Client: How does an antibody grip a site that mixes arginines, lysines and histidines with a proline-rich loop? The target is the bacterial ribosome assembly RNA-binding protein YhbY.

Target: MDLTGKQRRVLRARAQRLKPLVIVGEAGVGDGVLEEIRRCLAHHQLIKVRVNAADRAQREALIERIRTATDAELIARVGHVATLFRANPKRPPIPLG

Starting Fv: VH: QVQLKQSGPGLVQPSQSLSITCTVSGFSLTDYLVHWVRQSPGKGLEWLGLIYNDEFIQYSPAFISRLSISEDNSKSQVFFKMNSLQADDTAIYFCARDDRFSGIDGMDYWGQGTSVTVSS VL: DIVMTQSQKFMSTTVGDRVSITCKASQNIIFFLAWYQQKPGQSPKLLIYSASNRFTGVPDRFTGSGSGTDFTLTISNMQSEDLADYFCQQDGDPDIITFGGGTKLEIK

Predicted starting complex, target first:
């Protein structure tokens, strides 16, 4: 799903008050953690994931792995926290303006 | 101050319809879900359905054939209608707010309840 | 439908006690569970959302825990105003919300 710049700004604003729902450790992302992230996205559509990694390069690689494996939009990354979005037609749509 | 105020009590004859209005204040219906839940001594709490921004409406499968939920955002009102009431529909009916877009996925504020008795 | 089971319908307790109320889901709901308190003649009040997050204004003595299928609401240092019915509620199924049958706390 292609998001406009305005829609991305709305999603970032809504994400400000959210707490990370999933924590990914330095061991990386296994199938269990990815499935948990998929279910959180299906339920909330907009989530934060904290990614603990040894360095910035590893953290960026883990975030990209998560984004592609969950088919999510990456809305923001601030420090160790990635904000992911994926619309779910079975759930009430997040207001995008 | 967040409030949900429900229309008054109802005595309903069997096979009649129940109508309840939930008037909200302190928040906009365009940004929050409103759920309908009923409570009876025999069945406890039962979720009936939800509405969001008059665009997304979901009904519990057990009630979908006789339940209609709608809203008028300009009046800050949510309307509940259930048809073909029977004695086991006797319950207290609630509307409740859901602030899930802020990450609170629970019914955080409830109306006062509408006591409905279906007499034979 | 996901069935939410609160196996104890009544629990007797005393002021100052630690009380644990359990709720079991028939399917894995990860942490998509809320707890409600209801006093006689009142509407339910949200206590805990997402299994462990305390709602605004809820005293620190209320703690939610668990994930998957087994969930617990713990009240430390029980107070007389905590005498109420307690209900769990799942939102893991996108088609239907279901509640547990409730647990009523009583004073010994």
């Amino acid at each position: 799903m292609d998001l406009t710049g305005k829609q991305r700004r709305v999603l970032r604003a809504r994400a400000q008050r959210l707490k990370p729902l999933v924590i990914v450790g330095e061991a990386g992302v296994g199938d269990g953690v990815l499935e948990e992230i998929r279910r959180c996205l299906a339920h909330h559509q907009l989530i934060k994931v904290r990614v603990n990694a040894a360095d910035r390069a590893q953290r960026e690689a883990l975030i990209e792995r998560i984004r592609t494996a969950t088919d999510a939009e990456l809305i923001a990354r601030v420090g160790h926290v990635a904000t992911l979005f994926r619309a779910n037609p079975k759930r009430p749509p997040i207001p995008l303006g | 101050q967040v409030q949900l105020k429900q229309s008054g009590p109802g005595l309903v004859q069997p096979s009649q319809s129940l109508s309840i209005t939930c008037t909200v204040s302190g928040f906009s219906l365009t940004d929050y879900l409103v759920h309908w839940v009923r409570q009876s001594p025999g069945k406890g709490l039962e979720w009936l359905g939800l509405i969001y921004n008059d665009e997304f409406i979901q009904y519990s499968p057990a009630f979908i054939s006789r339940l209609s939920i709608s809203e008028d955002n300009s009046k800050s009102q949510v309307f509940f209608k259930m048809n073909s009431l029977q004695a086991d529909d006797t319950a207290i009916y609630f509307c409740a707010r859901d602030d899930r877009f802020s990450g609170i996925d629970g019914m955080d504020y409830w109306g006062q309840g509408t006591s409905v008795t279906v007499s034979s | 439908d996901i069935v939410m089971t609160q196996s104890q319908k009544f629990m007797s307790t005393t002021v100052g006690d630690r009380v644990s109320i359990t709720c079991k889901a028939s399917q894995n709901i990860i942490f998509f569970l809320a707890w409600y308190q209801q006093k006689p003649g009142q509407s339910p009040k949200l206590l805990i959302y997402s299994a462990s997050n305390r709602f605004t204004g809820v005293p620190d003595r209320f703690t939610g825990s668990g994930s998957g299928t087994d969930f617990t609401l713990t009240i430390s240092n029980m107070q007389s105003e905590d005498l109420a019915d307690y209900f769990c509620q799942q939102d893991g199924d996108p088609d239907i919300i279901t509640f547990g049958g409730g647990t009523k706390l009583e004073i010994k």

Consultant: It has to accommodate positive charge while covering prolines, which have no backbone NH to offer. The structures and binding effects here may be plausible, but all are computed, not measured. Numbering is sequential along each chain. HC and LC mark the binder's heavy and light chains, and unmarked residues are the target's.

Client: What about HC F56L + LC F32L + LC P94K?

Consultant: HC F56 lies against K90 through P93, LC F32 against R39, C40 and H43, and LC P94 against K90. The predicted effect is strongly negative, with no reliable pose. Losing two rings and adding positive charge near K90 could each contribute.

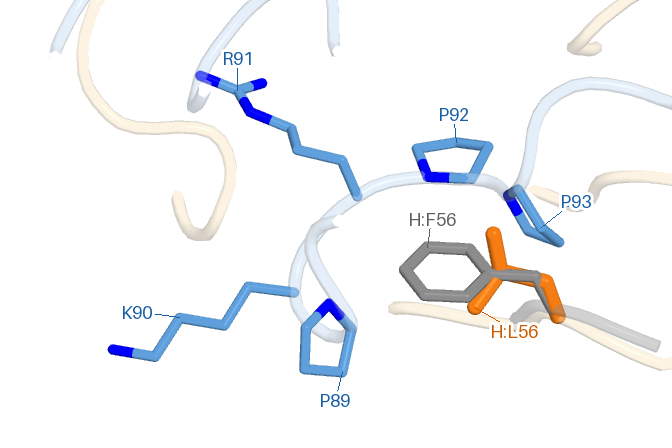
HC F56L overlaid on the earlier pose beside P89 to P93, with the old side chain gray, the new orange and target residues blue. The close-ups each come from a single predicted structure, whose polar contacts are dashed; some don't hold up in repeat predictions, and the text doesn't count them.

Client: And HC Y52F + HC R100M + HC S102E?

Consultant: HC Y52 covers P92, P93 and P95, HC R100 sits near the like-charged R91, and HC S102 grazes R17 and L18. This is expected to hurt. HC F52 keeps its contacts, HC M100 meets R91 and P92, and HC E102 pairs with R17. Contacts that LC D91 and LC P94 make with the loop disappear, perhaps outweighing those gains.

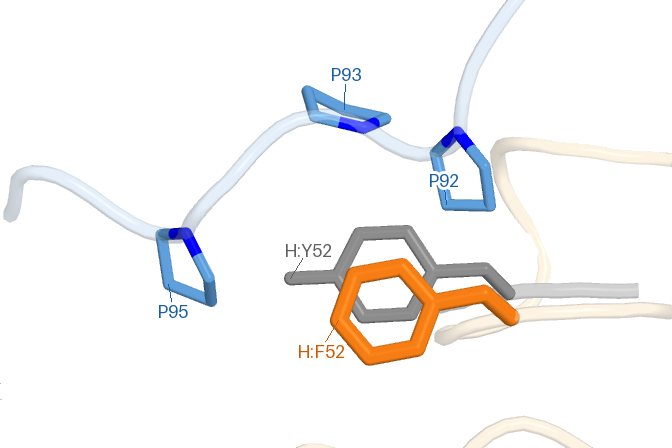
HC Y52F with P92, P93 and P95.

Client: What does HC F56I + LC I29L do?

Consultant: HC F56 rests on the proline-rich loop, while LC I29 only brushes R39. The modelled interface deteriorates sharply, leaving no trustworthy pose. I suspect the lost ring, since the other position contributes little contact.

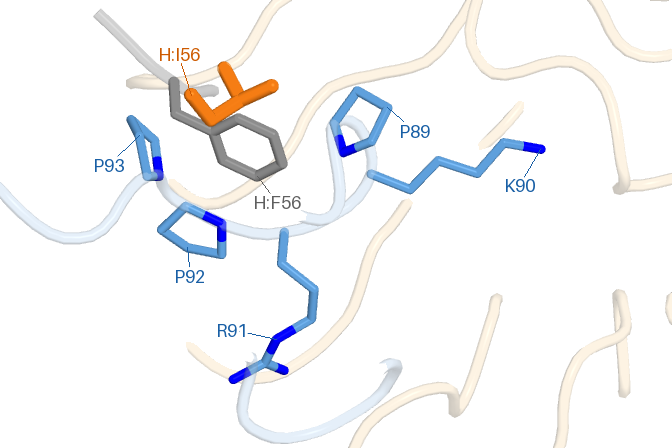
HC F56I with P89 to P93.

Client: How about HC R100T + HC F101S + LC P94Y?

Consultant: HC R100 neighbours R91, HC F101 spans P92 through P95, and LC P94 touches K90. The swaps are expected to hurt badly, and no placement is convincing. Serine probably cannot replace that broad nonpolar cover.

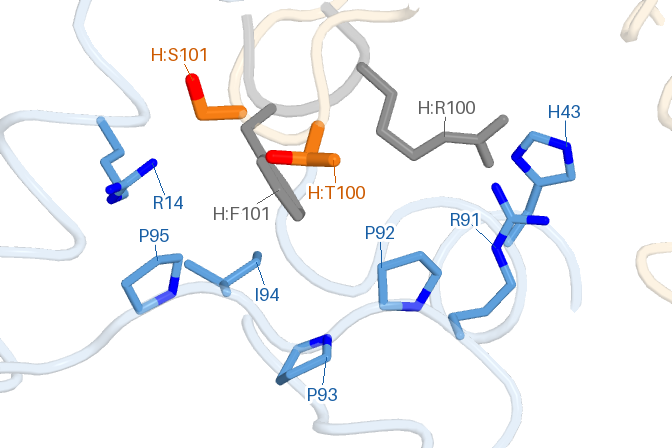
HC F101S + HC R100T with H43 and R91 to P95.

Client: Next, HC Y52R + HC F56I?

Consultant: Both rings, in CDR-H2, press on P92 and P93. The predicted effect is heavily negative, without a dependable pose. Aromatic faces stack well on proline, and this pair of swaps removes two.

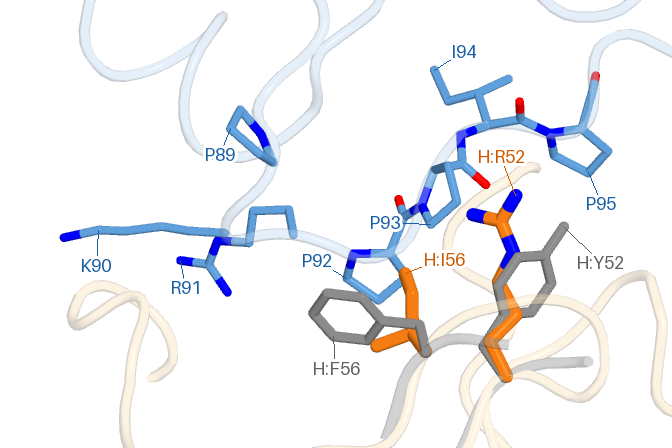
HC F56I + HC Y52R overlaid on the earlier pose by P89 to P95.

Client: What of HC D31E + LC I30L?

Consultant: HC D31 hardly reaches R14, and LC I30 leans on helix residues E36 and R39. The modelled interface improves, making this the incumbent, the design later swaps build on. HC E31 forms a salt bridge with R14, LC L30 keeps both contacts, and LC N28 gains a hydrogen bond to R39. Glutamate's extra reach may matter, though neither swap is tested alone.

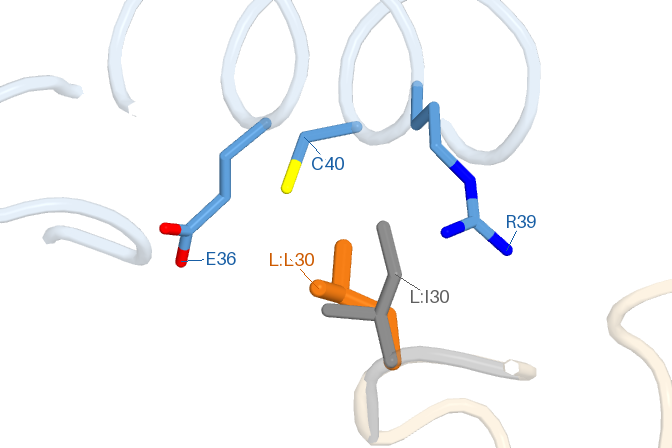
LC I30L with E36, R39 and C40.

Client: And HC T30N + HC G103I + LC P94Y?

Consultant: HC T30 skims P95, HC G103 skims L18, and LC P94 contacts K90. Against the incumbent, the predicted effect is very negative. HC I103 reaches L18 and LC Y94 reaches A42, but hydrogen bonds from LC N28 to R39 and LC D91 to R91 vanish. The added bulk may shift the fit.

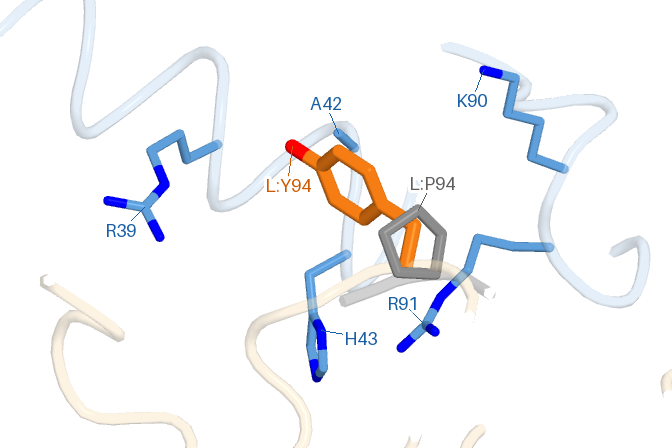
LC P94Y with A42, H43, K90 and R91.

Client: Suppose it's HC T30M + HC G103L + LC P94Q?

Consultant: The same light touches on P95 and L18 are in play, along with the K90 contact. These swaps are expected to hurt. HC L103 nestles against L18, L21 and H44, but LC F31 loses L21 and LC Q94 merely grazes R91. Glycine's flexibility may be worth more than extra packing.

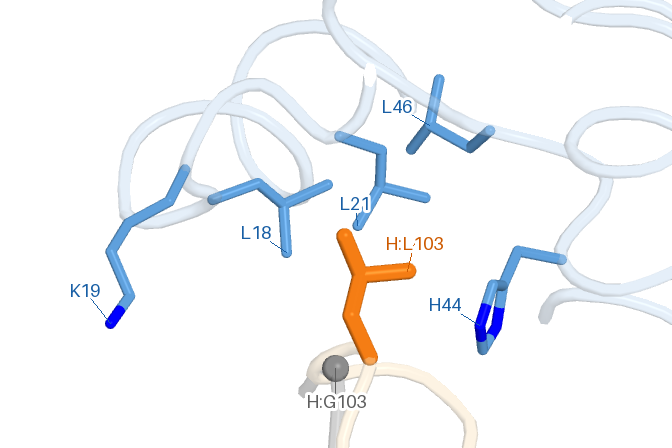
HC G103L with L18, L21 and H44.

Client: What happens with HC Y52D + HC F56P + LC G92I?

Consultant: Both rings cover P92 and P93, HC Y52 also hydrogen bonds to the P93 backbone, and LC G92 brushes R91. The modelled interface deteriorates severely, with no credible pose. Stripping the prolines' aromatic cover is a likely cause.

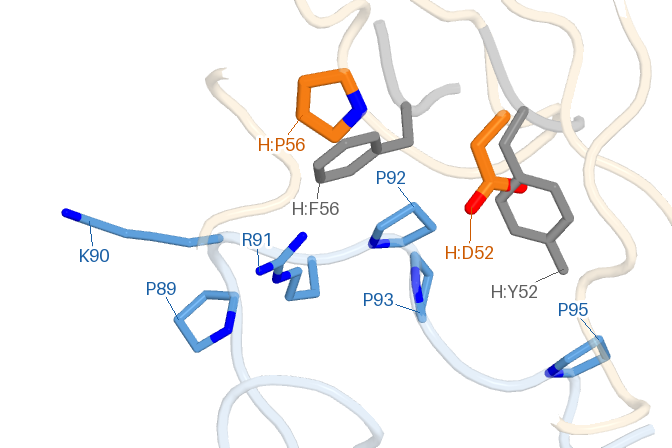
HC F56P + HC Y52D overlaid on the earlier pose by P89 to P93 and P95.

Client: And HC Y52F + HC F56L + LC G92L?

Consultant: Those residues hold the same proline and R91 contacts. The predicted effect is strongly negative, and the pose is again unresolved. HC Y52F retains a pose in an earlier round, so suspicion falls on the other two, especially the recurring loss of HC F56.

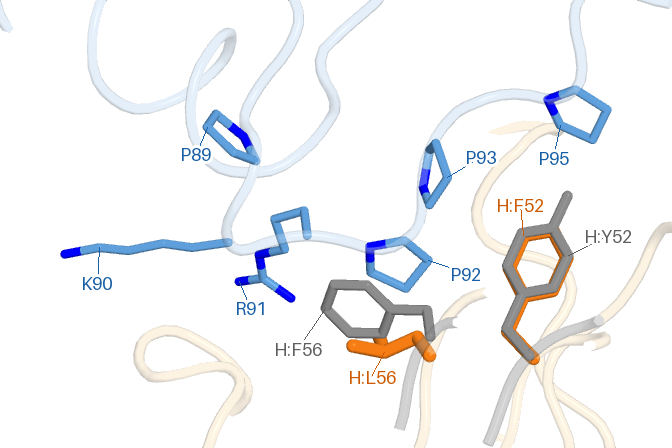
HC F56L + HC Y52F with P89 to P93 and P95.

Client: What about HC R100Y + LC F31I + LC I97A?

Consultant: HC R100 faces R91, LC F31 touches L21 and C40, and LC I97 has no lasting contact. This is expected to help, and it becomes the incumbent. HC Y100 hydrogen bonds to Q45 and the H43 backbone and packs against H44, R91 and P92, while LC I31 barely reaches L21. Tyrosine's ring and hydroxyl plausibly explain the gain. Relieving repulsion may not suffice, since the methionine variant does that too.

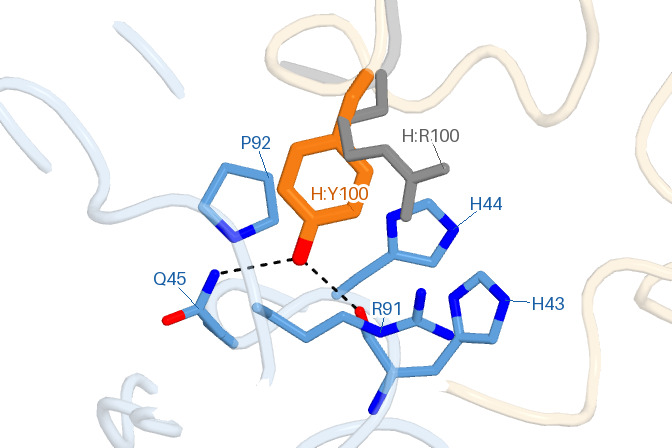
HC R100Y with H43, H44, Q45, R91 and P92.

Client: How does HC Q58W + LC I29E + LC P94D fare?

Consultant: The old residues only graze the target: HC Q58 at K90, LC I29 at R39, and LC P94 at K90 and R91. The modelled interface deteriorates greatly. LC E29 takes over the backbone hydrogen bond to R39 from LC N28, LC L30 loses E36, and neither HC W58 nor LC D94 finds a steady partner. Adding acids near basic residues apparently isn't enough.

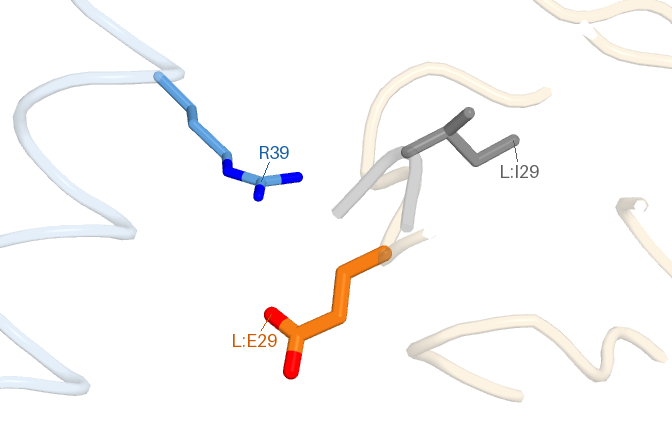
LC I29E beside R39, with the old binder overlaid on the new pose.

Client: And LC L30N + LC I31Y + LC D93E?

Consultant: LC L30 rests on E36 and R39, LC I31 skims L21, and LC D93 makes no stable contact. The predicted effect is negative. LC Y31 reaches C40, but LC N30 loses E36, suggesting that this helix surface prefers a nonpolar partner.

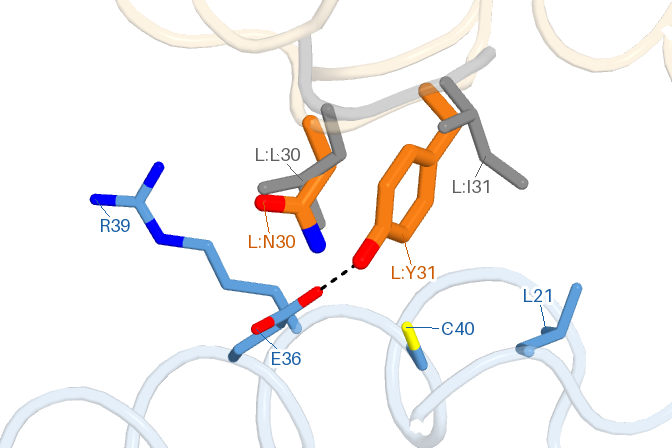
LC L30N + LC I31Y with L21, E36, R39 and C40.

Client: What of HC Q58K + LC D91S + LC P94L?

Consultant: HC Q58 brushes K90, LC D91 makes a backbone hydrogen bond to H43, and LC P94 grazes K90 and R91. The modelled interface improves, giving a new incumbent. LC L94 packs against A42, H43 and R91, and LC S91 keeps the backbone bond, which needs no acid. HC K58 bonds to the K90 backbone despite the nearby charge of R91. Better packing and that new bond may share the credit.

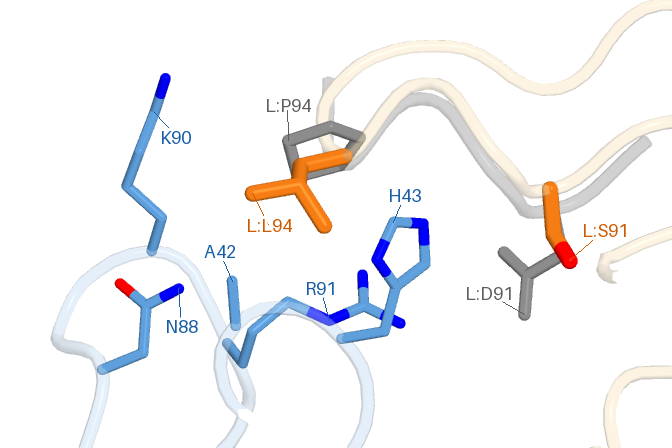
LC P94L + LC D91S with A42, H43, K90 and R91.

Client: Next, HC Y52L + LC L94I + LC D95N?

Consultant: HC Y52 covers P92 and P93, LC L94 meets A42, H43 and R91, and LC D95 forms a salt bridge with K90. The set is expected to hurt. HC L52 loses P93, LC I94 shifts from A42 toward K90, and LC N95 disengages. Reduced proline cover and the lost charge pair probably both count.

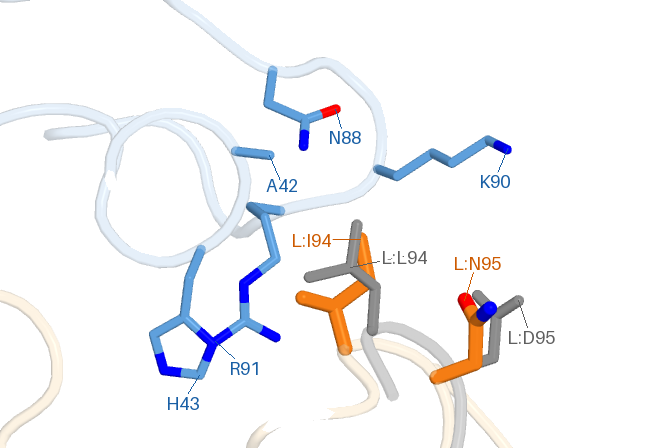
LC L94I + LC D95N with A42, H43, K90 and R91.

Client: How about LC L30H + LC F32T?

Consultant: LC L30 touches E36 and R39, and LC F32 spans C40, H43 and H44. Here the predicted effect is negative. LC H30 trades R39 for C40, LC T32 retains only H43, and LC L94 loses A42. Threonine seems too small for this stretch of helix.

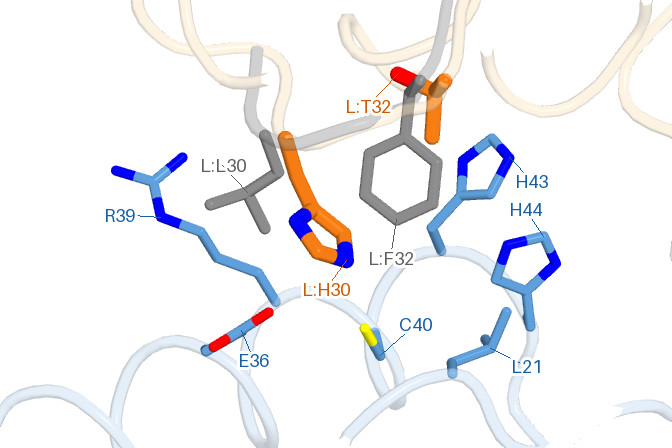
LC L30H + LC F32T with E36, R39, C40, H43 and H44.

Client: And HC L33D + HC F101Y + LC S91A?

Consultant: HC L33 sits on P92, HC F101 covers P92 through P95, and LC S91 bonds to H43 through its backbone. Together the swaps are expected to hurt considerably. LC A91 keeps its bond and HC Y101 gains one to the P93 backbone, but both HC swaps give up packing on P92. Putting a charge beside that nonpolar ring is probably costly.

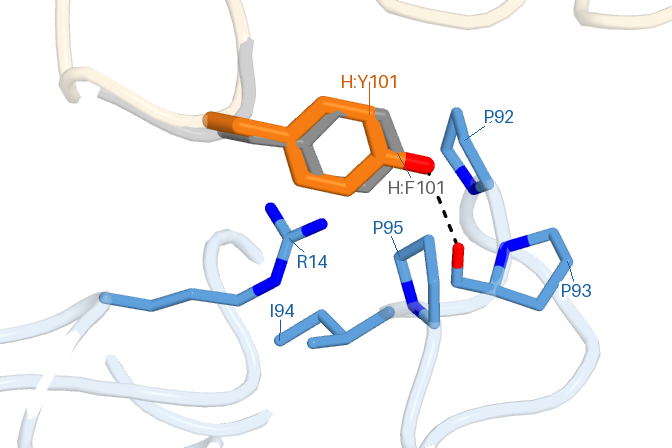
HC F101Y with P92 to P95.

Client: What about HC Y52T + HC K58L + HC Y100H?

Consultant: HC Y52 covers P92 and P93, HC K58 bonds to the K90 backbone, and HC Y100 links H43, H44 and Q45 with R91 and P92. The modelled interface deteriorates steeply. HC T52 keeps only P92, HC H100 only H44, and HC L58 nothing steady. The combined loss of packing and hydrogen bonds likely explains it.

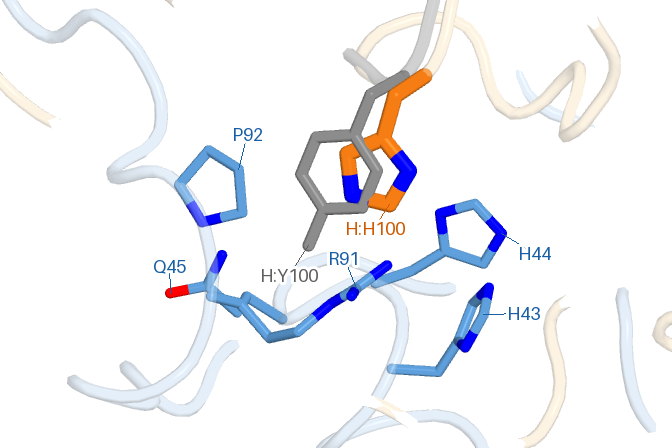
HC Y100H with H43, H44, Q45, R91 and P92.

Client: Which design is best overall?

Consultant: The incumbent, carrying HC D31E + HC Q58K + HC R100Y + LC I30L + LC F31I + LC D91S + LC P94L + LC I97A. Its predicted binding is far better than the start's, and its pose is modelled with confidence.

Final Fv: VH: QVQLKQSGPGLVQPSQSLSITCTVSGFSLTEYLVHWVRQSPGKGLEWLGLIYNDEFIKYSPAFISRLSISEDNSKSQVFFKMNSLQADDTAIYFCARDDYFSGIDGMDYWGQGTSVTVSS VL: DIVMTQSQKFMSTTVGDRVSITCKASQNILIFLAWYQQKPGQSPKLLIYSASNRFTGVPDRFTGSGSGTDFTLTISNMQSEDLADYFCQQSGDLDIATFGGGTKLEIK

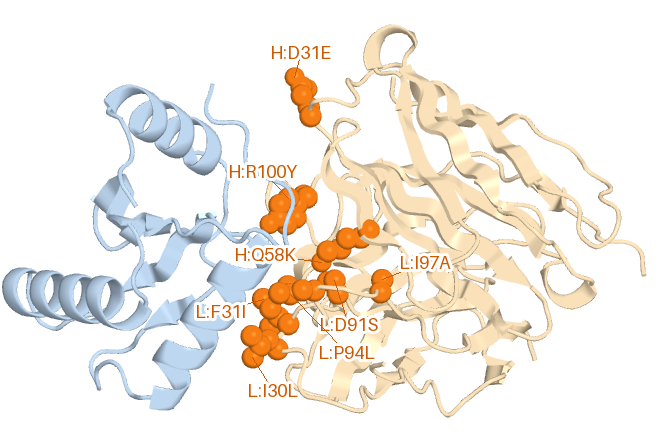
The final complex, with the target pale blue, the binder pale orange and side chains changed from the start as orange spheres.

Client: So what does this target want?

Consultant: The predictions favor aromatic rings at HC Y52, HC F56 and HC F101 over the proline-rich loop, with nonpolar HC L33 against P92. They favor tyrosine at HC 100, joining that loop to H43, H44 and Q45. Along the helix they favor a broad ring at LC F32 and leucines at LC 30 and LC 94. Well-placed polar contacts complete the fit: HC K58 and LC D95 with K90, HC D105 with H44, and backbone bonds from LC N28 to R39 and LC S91 to H43.

Because the swaps come in groups, individual contributions remain inferences. Still, the predictions argue against removing those rings, especially HC F56, adding bulk at HC G103, placing charge against P92, or adding acids merely because the site is basic.